User: A tyrosine on a helix, with several arginines nearby, marks this site on an excisionase family DNA binding protein from Sphingomonadaceae.

The target sequence is: MLKQKEHHMTPMTVSIAETIRATSLSQATIYRMIGRGEIETVKVGGRRLVKMASLRQLIGDGAEAQ

The starting minibinder, 82 residues long, is: SILKKIKSKVKLFKLMYKYADSPEDQEGYLKELGEDMKKEGFSKEAQVLTIKTSIAYAESQPESKKKRRVLKLARKLLKEVQ

Backbone model:
Amino acid sequence: MLKQKEHHMTPMTVSIAETIRATSLSQATIYRMIGRGEIETVKVGGRRLVKMASLRQLIGDGAEAQ
Amino acid sequence: SILKKIKSKVKLFKLMYKYADSPEDQEGYLKELGEDMKKEGFSKEAQVLTIKTSIAYAESQPESKKKRRVLKLARKLLKEVQ
């Protein structure tokens, strides 16, 4: 039951486009938050990706069934 | 005021320019910019001014592949609005 957590199966990053789709926040809101450092990103191979931990703190904590 | 709204959109364009590194993100942004201005009630003149001001910003940036792509997309949007 607790033998193995498969945390490595969880995406570490997502694209900006996917972040917009997943949050239903406006594109404007996402870019403003990136610019203010409220959403943390990394640049990988010519793409800017949103760190999943940052996205979860933003809206993911409230998205689970409560 | 409409001028504050235009300045806000241009500031947002500058953020996209800084952080949207892939063609997909650049294209997605420019498409949504056009749609958002219409939804927010920008007149044709306000849309044109927003886009032209954004183009001027991008033209002032160092030469790069990003600059060329963003300018192509923004000029296409300008043409569609006019």
């Amino acid at each position: 039951m607790l033998k193995q957590k498969e945390h490595h199966m969880t995406p570490m990053t997502v694209s900006i486009a996917e972040t917009i789709r997943a949050t239903s926040l406006s594109q404007a809101t996402i870019y403003r938050m990136i610019g203010r450092g409220e959403i943390e990103t990394v640049k990988v191979g010519g793409r800017r990706l949103v760190k999943m931990a940052s996205l979860r703190q933003l809206i993911g904590d409230g998205a689970e069934a409560q | 005021s409409i001028l504050k709204k235009i300045k806000s959109k241009v500031k947002l364009f500058k953020l996209m320019y800084k952080y949207a590194d892939s063609p997909e993100d650049q294209e997605g942004y420019l498409k949504e910019l056009g749609e958002d201005m219409k939804k927010e009630g920008f007149s044709k003149e306000a849309q044109v001014l927003t886009i032209k001001t954004s183009i001027a910003y991008a033209e002032s940036q160092p030469e790069s592949k990003k600059k060329r792509r963003v300018l192509k997309l923004a000029r296409k949007l300008l043409k569609e609005v006019q």

How do they meet?

Reply: All structures and outcomes here are computed predictions, with no experimental confirmation. Binder Leu15, Met16 and Tyr19 in helix 1, Ala20 in the following loop and Tyr29 in helix 2 gather around target Tyr31. Every swap is in the binder, and each variant is built on and compared with the running best, initially the starting design.

User: Binder Asp21 touches target Lys43 and forms a salt bridge with target Arg48. Binder Asp25 touches target Ile16, and binder Tyr29 meets target Gln27 and Tyr31. Is Asp21Glu + Asp25Asn + Tyr29Lys likely to hurt the interaction?

Reply: Yes, it likely hurts badly. No reliable placement emerges. Losing an aromatic ring and adding positive charge near a basic surface may both contribute, but this variant cannot separate them.

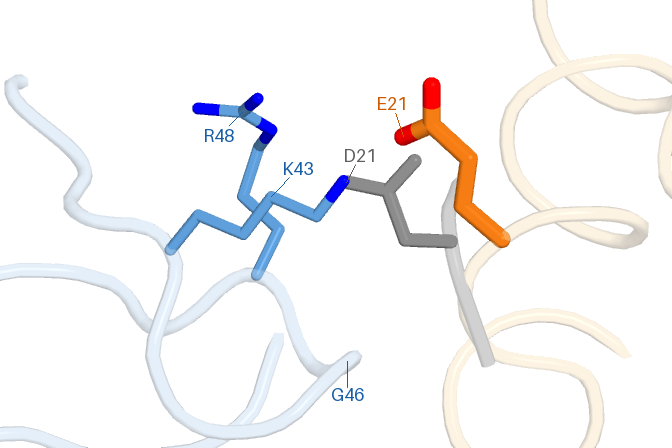
Asp21Glu is overlaid on the earlier pose near target Lys43 and Arg48, with the old side chain gray, the new one orange and target residues blue. Dashes in these pictures mark polar contacts in a single prediction; the text follows the consensus of the predictions, so the two can differ.

User: Binder Leu12 rests on target Ala28, and binder Glu32 on target Gln27. Evaluate Leu12Ile + Asp21Asn + Glu32Met, which also replaces the partner of target Arg48.

Reply: It probably underperforms the running best by far. The binder's position becomes uncertain. Removing two acids plausibly weakens attraction to this basic site, though no single swap can be blamed.

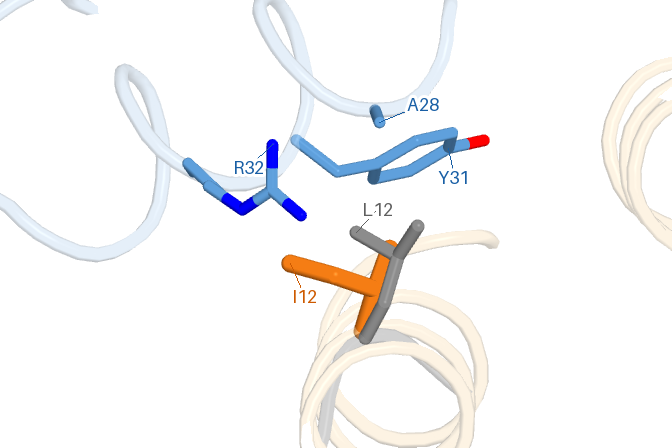
Leu12Ile is overlaid on the earlier pose beside target Ala28, Tyr31 and Arg32.

User: Is Asp21Glu alone, at the loop contact with target Lys43 and Arg48, an improvement or a regression?

Reply: Neither; it is predicted to perform on par, so the starting design stays. The longer acid keeps both contacts and also reaches target Arg47, without evident benefit.

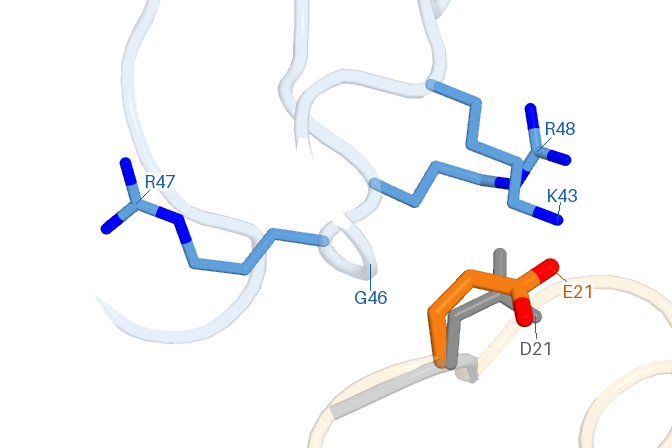
Asp21Glu is shown with target Lys43, Arg47 and Arg48.

User: Binder Ser22, in the loop, only grazes target Gly46 and Arg47. Does Ser22Thr give the target a stronger predicted partner?

Reply: No, a weaker one is expected. Threonine leans on target Arg47, while binder Asp21 loses touch with target Lys43. The branched side chain may shift the loop unfavorably.

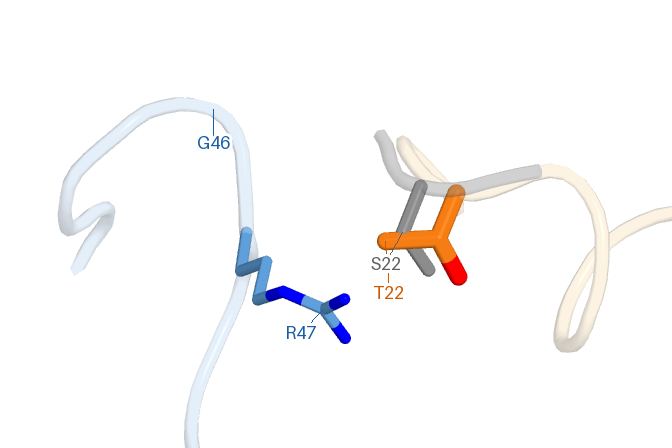
Ser22Thr is shown beside target Gly46 and Arg47.

User: Leu12Asp replaces the helix 1 leucine lying against target Ala28. Is the binder expected to bind more or less avidly?

Reply: Far more avidly, by prediction, and this becomes the running best. Aspartate still touches target Ala28 and adds a salt bridge to target Arg32, while binder Tyr29 also gains contact with that alanine. Pairing with the arginine's positive charge probably explains the gain.

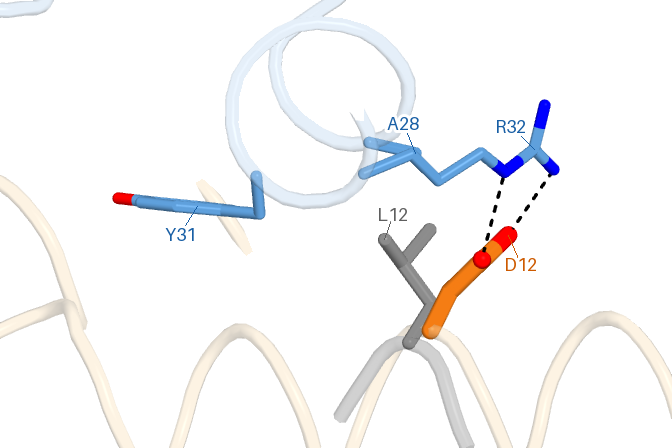
Leu12Asp is shown with target Ala28, Tyr31 and Arg32.

User: Binder Ser22 brushes target Arg47, which forms a salt bridge with binder Glu24 in helix 2. Binder Asp25 touches target Ile16 and has a backbone hydrogen bond to target Gln27. Is Ser22His + Glu24Asp + Asp25Glu likely to hurt?

Reply: Yes, it likely does. Histidine hydrogen-bonds to target Arg47, but the shortened acid loses its salt bridge, and binder Glu25 keeps only the contact with target Ile16. The losses may outweigh the new bond.

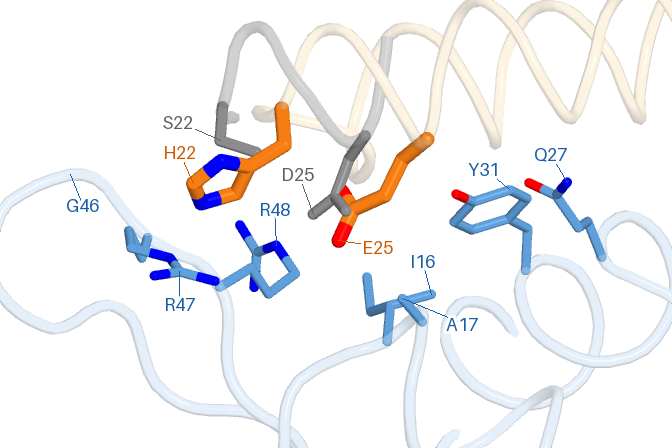
Asp25Glu and Ser22His are shown with target Ile16, Gln27 and Arg47.

User: Evaluate Glu24Tyr, which replaces that acid paired with target Arg47.

Reply: It probably matches the running best and is not kept. Tyrosine settles against target Ala17, and binder Glu32 gains a hydrogen bond to target Gln27. These may offset the lost salt bridges, both the one at this position and binder Asp21's to target Arg48.

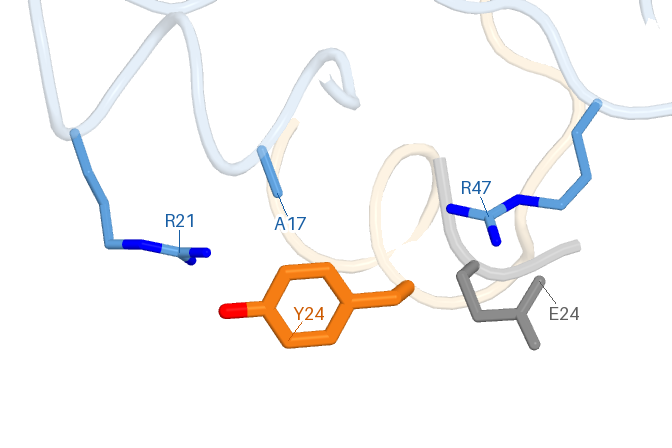
Glu24Tyr is shown with target Ala17, Arg21 and Arg47.

User: Binder Asp21 still meets target Lys43 and Arg48. With binder Asp12 in place, is Asp21Glu an improvement or a regression?

Reply: A predicted improvement, and it is carried forward. Glutamate keeps both contacts, including the salt bridge, and adds target Arg47. Its reach may help, but the same contacts brought no gain earlier, so they don't explain the difference.

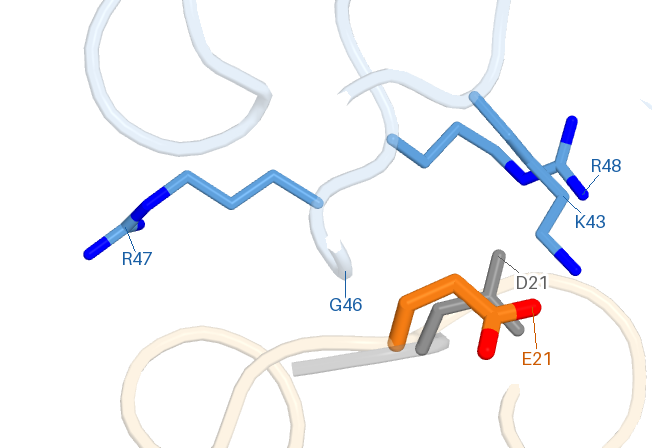
Asp21Glu is shown among target Lys43, Gly46, Arg47 and Arg48.

User: Binder Tyr19 lies against target Tyr31, Ile34, Gly35 and Arg48, with a backbone hydrogen bond to the last. Does Tyr19Arg make a stronger predicted partner?

Reply: No, a much weaker one is predicted, with no dependable binding arrangement. The ring probably fills this patch in a way that a flexible, positive side chain cannot, especially beside target Arg48.

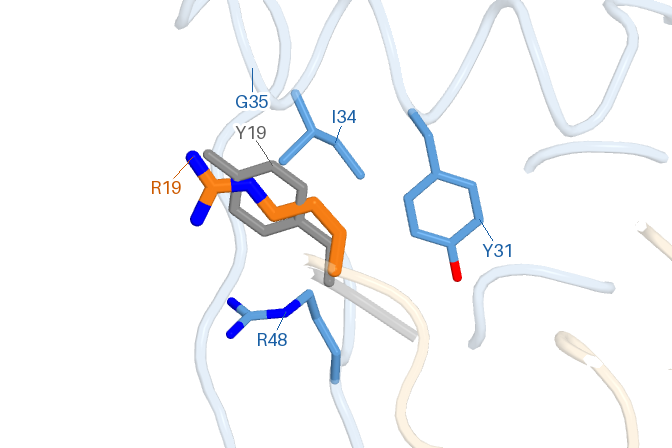
Tyr19Arg is shown with target Tyr31, Ile34, Gly35 and Arg48.

User: Binder Asp12 pairs with target Arg32 and binder Glu21 with target Arg48, while binder Glu27 in helix 2 has no lasting contact. After Asp12Ala + Glu21Asp + Glu27Lys, is modelled binding more or less avid?

Reply: Less avid, the prediction suggests. Alanine touches target Ala28 but cannot form the salt bridge, the shorter acid loses target Arg47, and lysine finds no partner. Binder Glu32 also loses a hydrogen bond to the backbone of target Ala28. Several losses may add up.

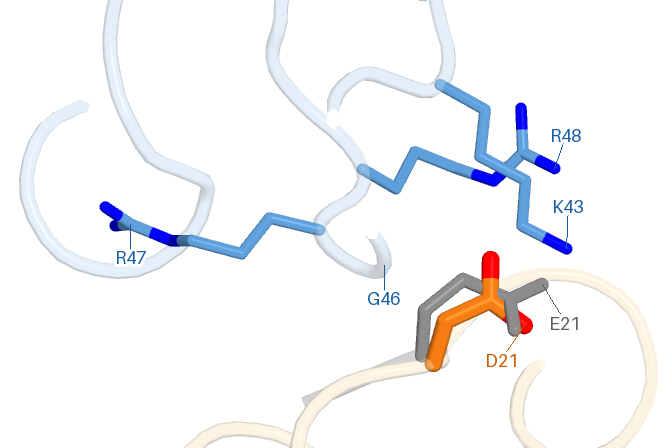
Glu21Asp is shown with target Lys43, Arg47 and Arg48.

User: Binder Tyr29 touches target Gln27, Ala28 and Tyr31. Is Tyr29Gln likely to hurt?

Reply: Yes, it likely hurts. Glutamine retains target Tyr31 and Gln27, including a backbone hydrogen bond to the latter, but both it and binder Asp12 lose target Ala28. The broader ring probably supports closer packing.

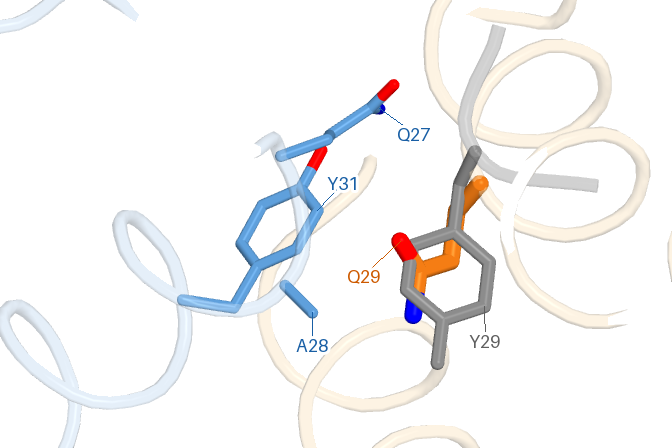
Tyr29Gln is shown with target Gln27, Ala28 and Tyr31.

User: Binder Glu32 in helix 2 touches target Ser26 and Gln27 and hydrogen-bonds to the backbone of target Gln27 and Ala28. Binder Lys7 in helix 1 and Asp36 in helix 2 make no consistent contact. Evaluate Lys7Met + Glu32Tyr + Asp36Ser.

Reply: It probably outperforms the running best, and all three swaps are kept. Tyrosine spreads across target Ser26, Gln27 and Ala28, while the other two stay off the interface. Binder Tyr29 gives up its backbone hydrogen bond and its contact with target Ala28. The new ring's packing may more than repay the lost bonds, but its contribution is not isolated here.

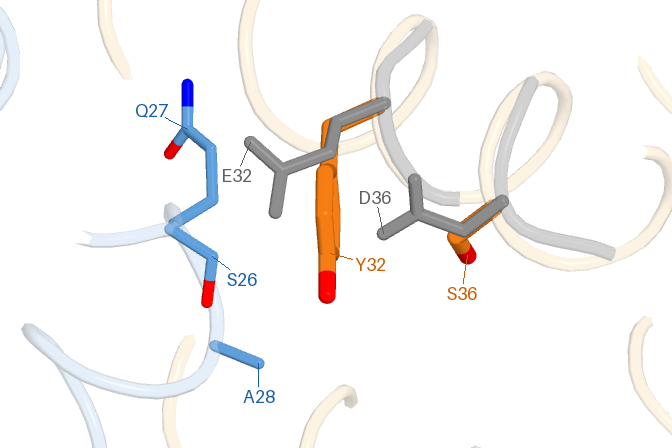
Glu32Tyr and Asp36Ser are shown with target Ser26, Gln27 and Ala28.

User: Binder Asp12 still meets target Ala28 and Arg32. After Asp12Ala alone, is predicted binding more or less avid?

Reply: Far less avid, as computed, and the binder finds no settled position. This single swap supports the inference that the salt bridge to target Arg32 is an anchor.

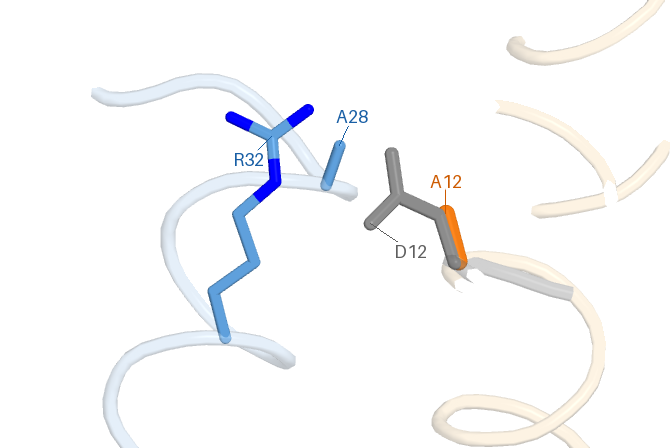
Asp12Ala is overlaid on the earlier pose beside target Ala28 and Arg32.

User: Asp12Pro + Ala20Pro + Tyr32Gln replaces that acid, the loop alanine on target Tyr31 and the ring over target Ser26, Gln27 and Ala28. Is it likely to hurt?

Reply: Yes, probably severely. The modelled complex is too uncertain to read contacts from. Besides the loss of the acid and ring, prolines may distort helix 1 and the loop, so the cause is unresolved.

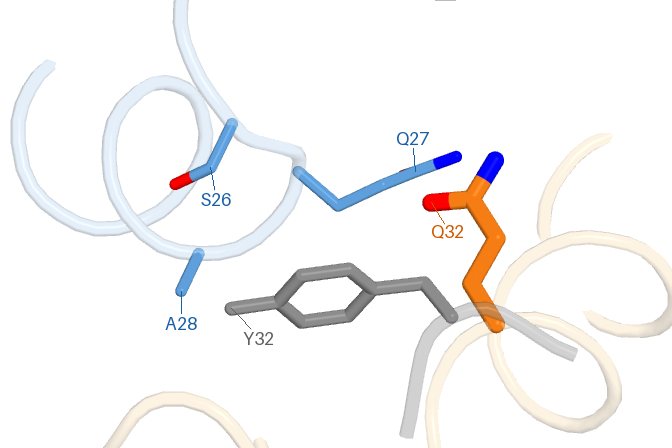
Tyr32Gln is overlaid on the earlier pose near target Ser26, Gln27 and Ala28.

User: Binder Glu21 touches target Lys43 and Arg47 and pairs with target Arg48. Is Glu21Pro an improvement or a regression?

Reply: A large predicted regression. Proline contacts target Gly46, Arg47 and Arg48, but the salt bridge and the lysine contact disappear. Packing apparently cannot replace the charge, and a stiffer loop may add to the cost.

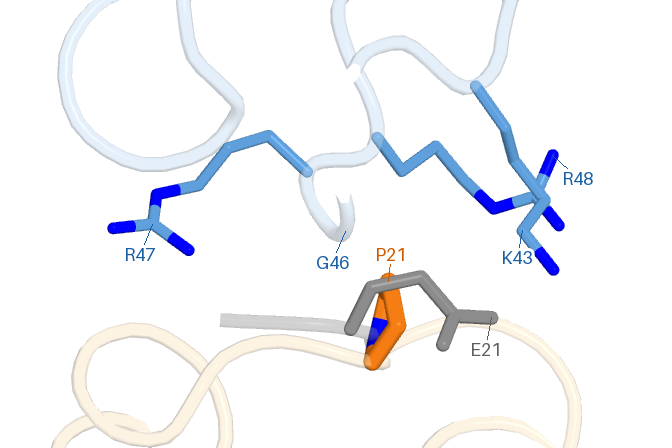
Glu21Pro is shown with target Lys43, Gly46, Arg47 and Arg48.

User: Does Asp12Met, at the contact with target Ala28 and Arg32, give a stronger predicted partner?

Reply: No, a far weaker one is expected, without a trustworthy placement. Methionine offers bulk but no charge, which again suggests that the acid is what counts.

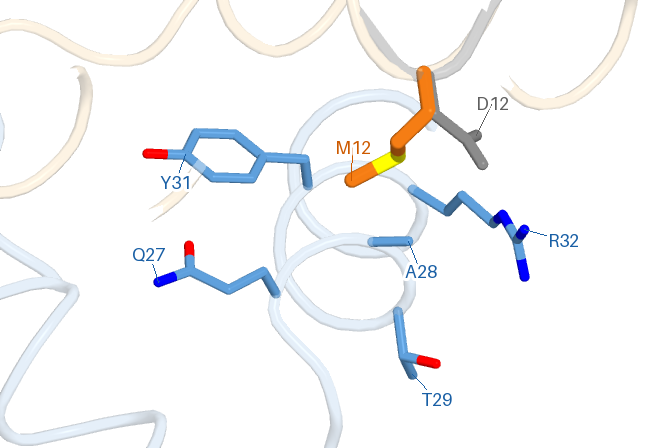
Asp12Met is overlaid on the earlier pose near target Ala28, Tyr31 and Arg32.

User: Binder Tyr32 covers target Ser26, Gln27 and Ala28. After Tyr32Thr, is modelled binding more or less avid?

Reply: Much less avid, by prediction. Threonine only skims target Gln27. It is probably too short to span a surface that both glutamate and tyrosine reach.

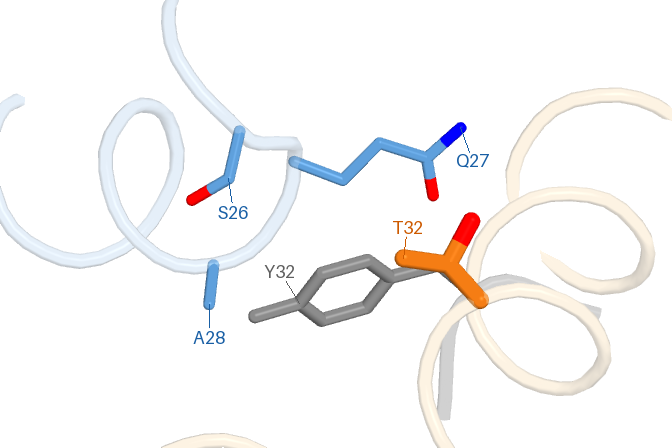
Tyr32Thr is shown with target Ser26, Gln27 and Ala28.

User: In helix 1, binder Ser8 grazes target Arg32, binder Met16 touches target Tyr31, and binder Tyr19 meets target Tyr31, Ile34, Gly35 and Arg48. Is Ser8Glu + Met16Leu + Tyr19Glu likely to hurt?

Reply: Yes, it likely hurts greatly, leaving no clear docking arrangement. Extra acids evidently do not suffice. Losing the ring is a plausible cause, given Tyr19Arg, though the other swaps may contribute.

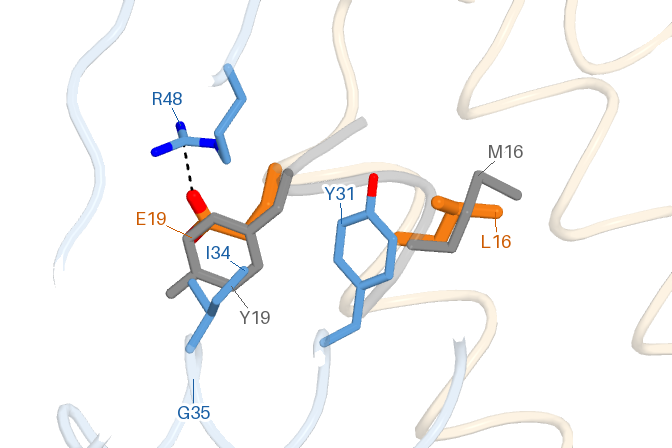
Tyr19Glu and Met16Leu are shown with target Tyr31, Ile34, Gly35 and Arg48.

User: Binder Leu49 in helix 3 has no regular contact with the target. Evaluate Leu49Lys.

Reply: It probably matches the running best and is not kept. Lysine also stays clear of the target, which presumably explains the tolerance.

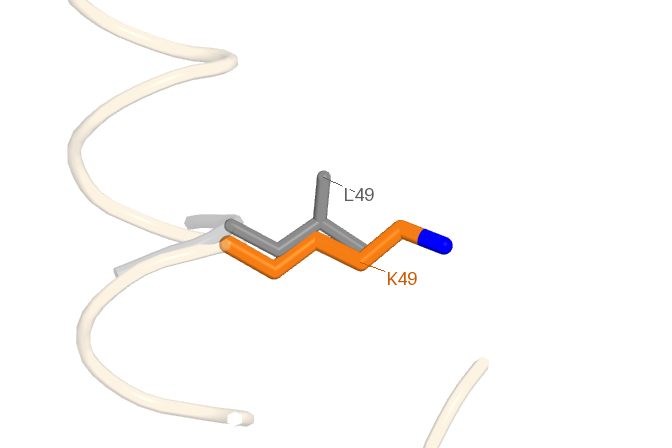
Leu49Lys is shown with no target residue close enough to draw.

User: Which design is best overall, and what does this target want?

Reply: The best carries Lys7Met + Leu12Asp + Asp21Glu + Glu32Tyr + Asp36Ser. It is predicted to bind far better than the start, with a confidently modelled interface.

Its sequence is: SILKKIMSKVKDFKLMYKYAESPEDQEGYLKYLGESMKKEGFSKEAQVLTIKTSIAYAESQPESKKKRRVLKLARKLLKEVQ

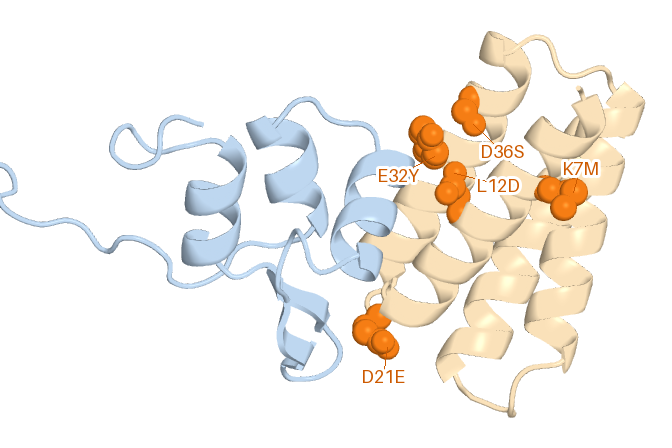
The whole final complex is shown with the target pale blue, the binder pale orange and the side chains that differ from the start as orange spheres.

Reply: The predictions favor two well-placed acids and three aromatic rings. Binder position 12 does best with aspartate facing target Arg32. Position 21 needs an acid for target Arg48, with glutamate ahead of aspartate once binder Asp12 is present.

Binder Tyr19 covers target Tyr31, Ile34, Gly35 and Arg48, binder Tyr29 meets target Gln27 and Tyr31, and binder Tyr32 spans target Ser26 to Ala28. Binder Leu15, Met16 and Ala20 complete the nonpolar surround of target Tyr31, and binder Asp25 touches target Ile16, though none of these four is tested alone.

The predictions argue against uncharged residues at binder positions 12 and 21, against trading the rings for smaller polar or charged side chains, and against threonine at loop position 22. Negative charge appears most useful where it reaches a target arginine while leaving the aromatic packing intact.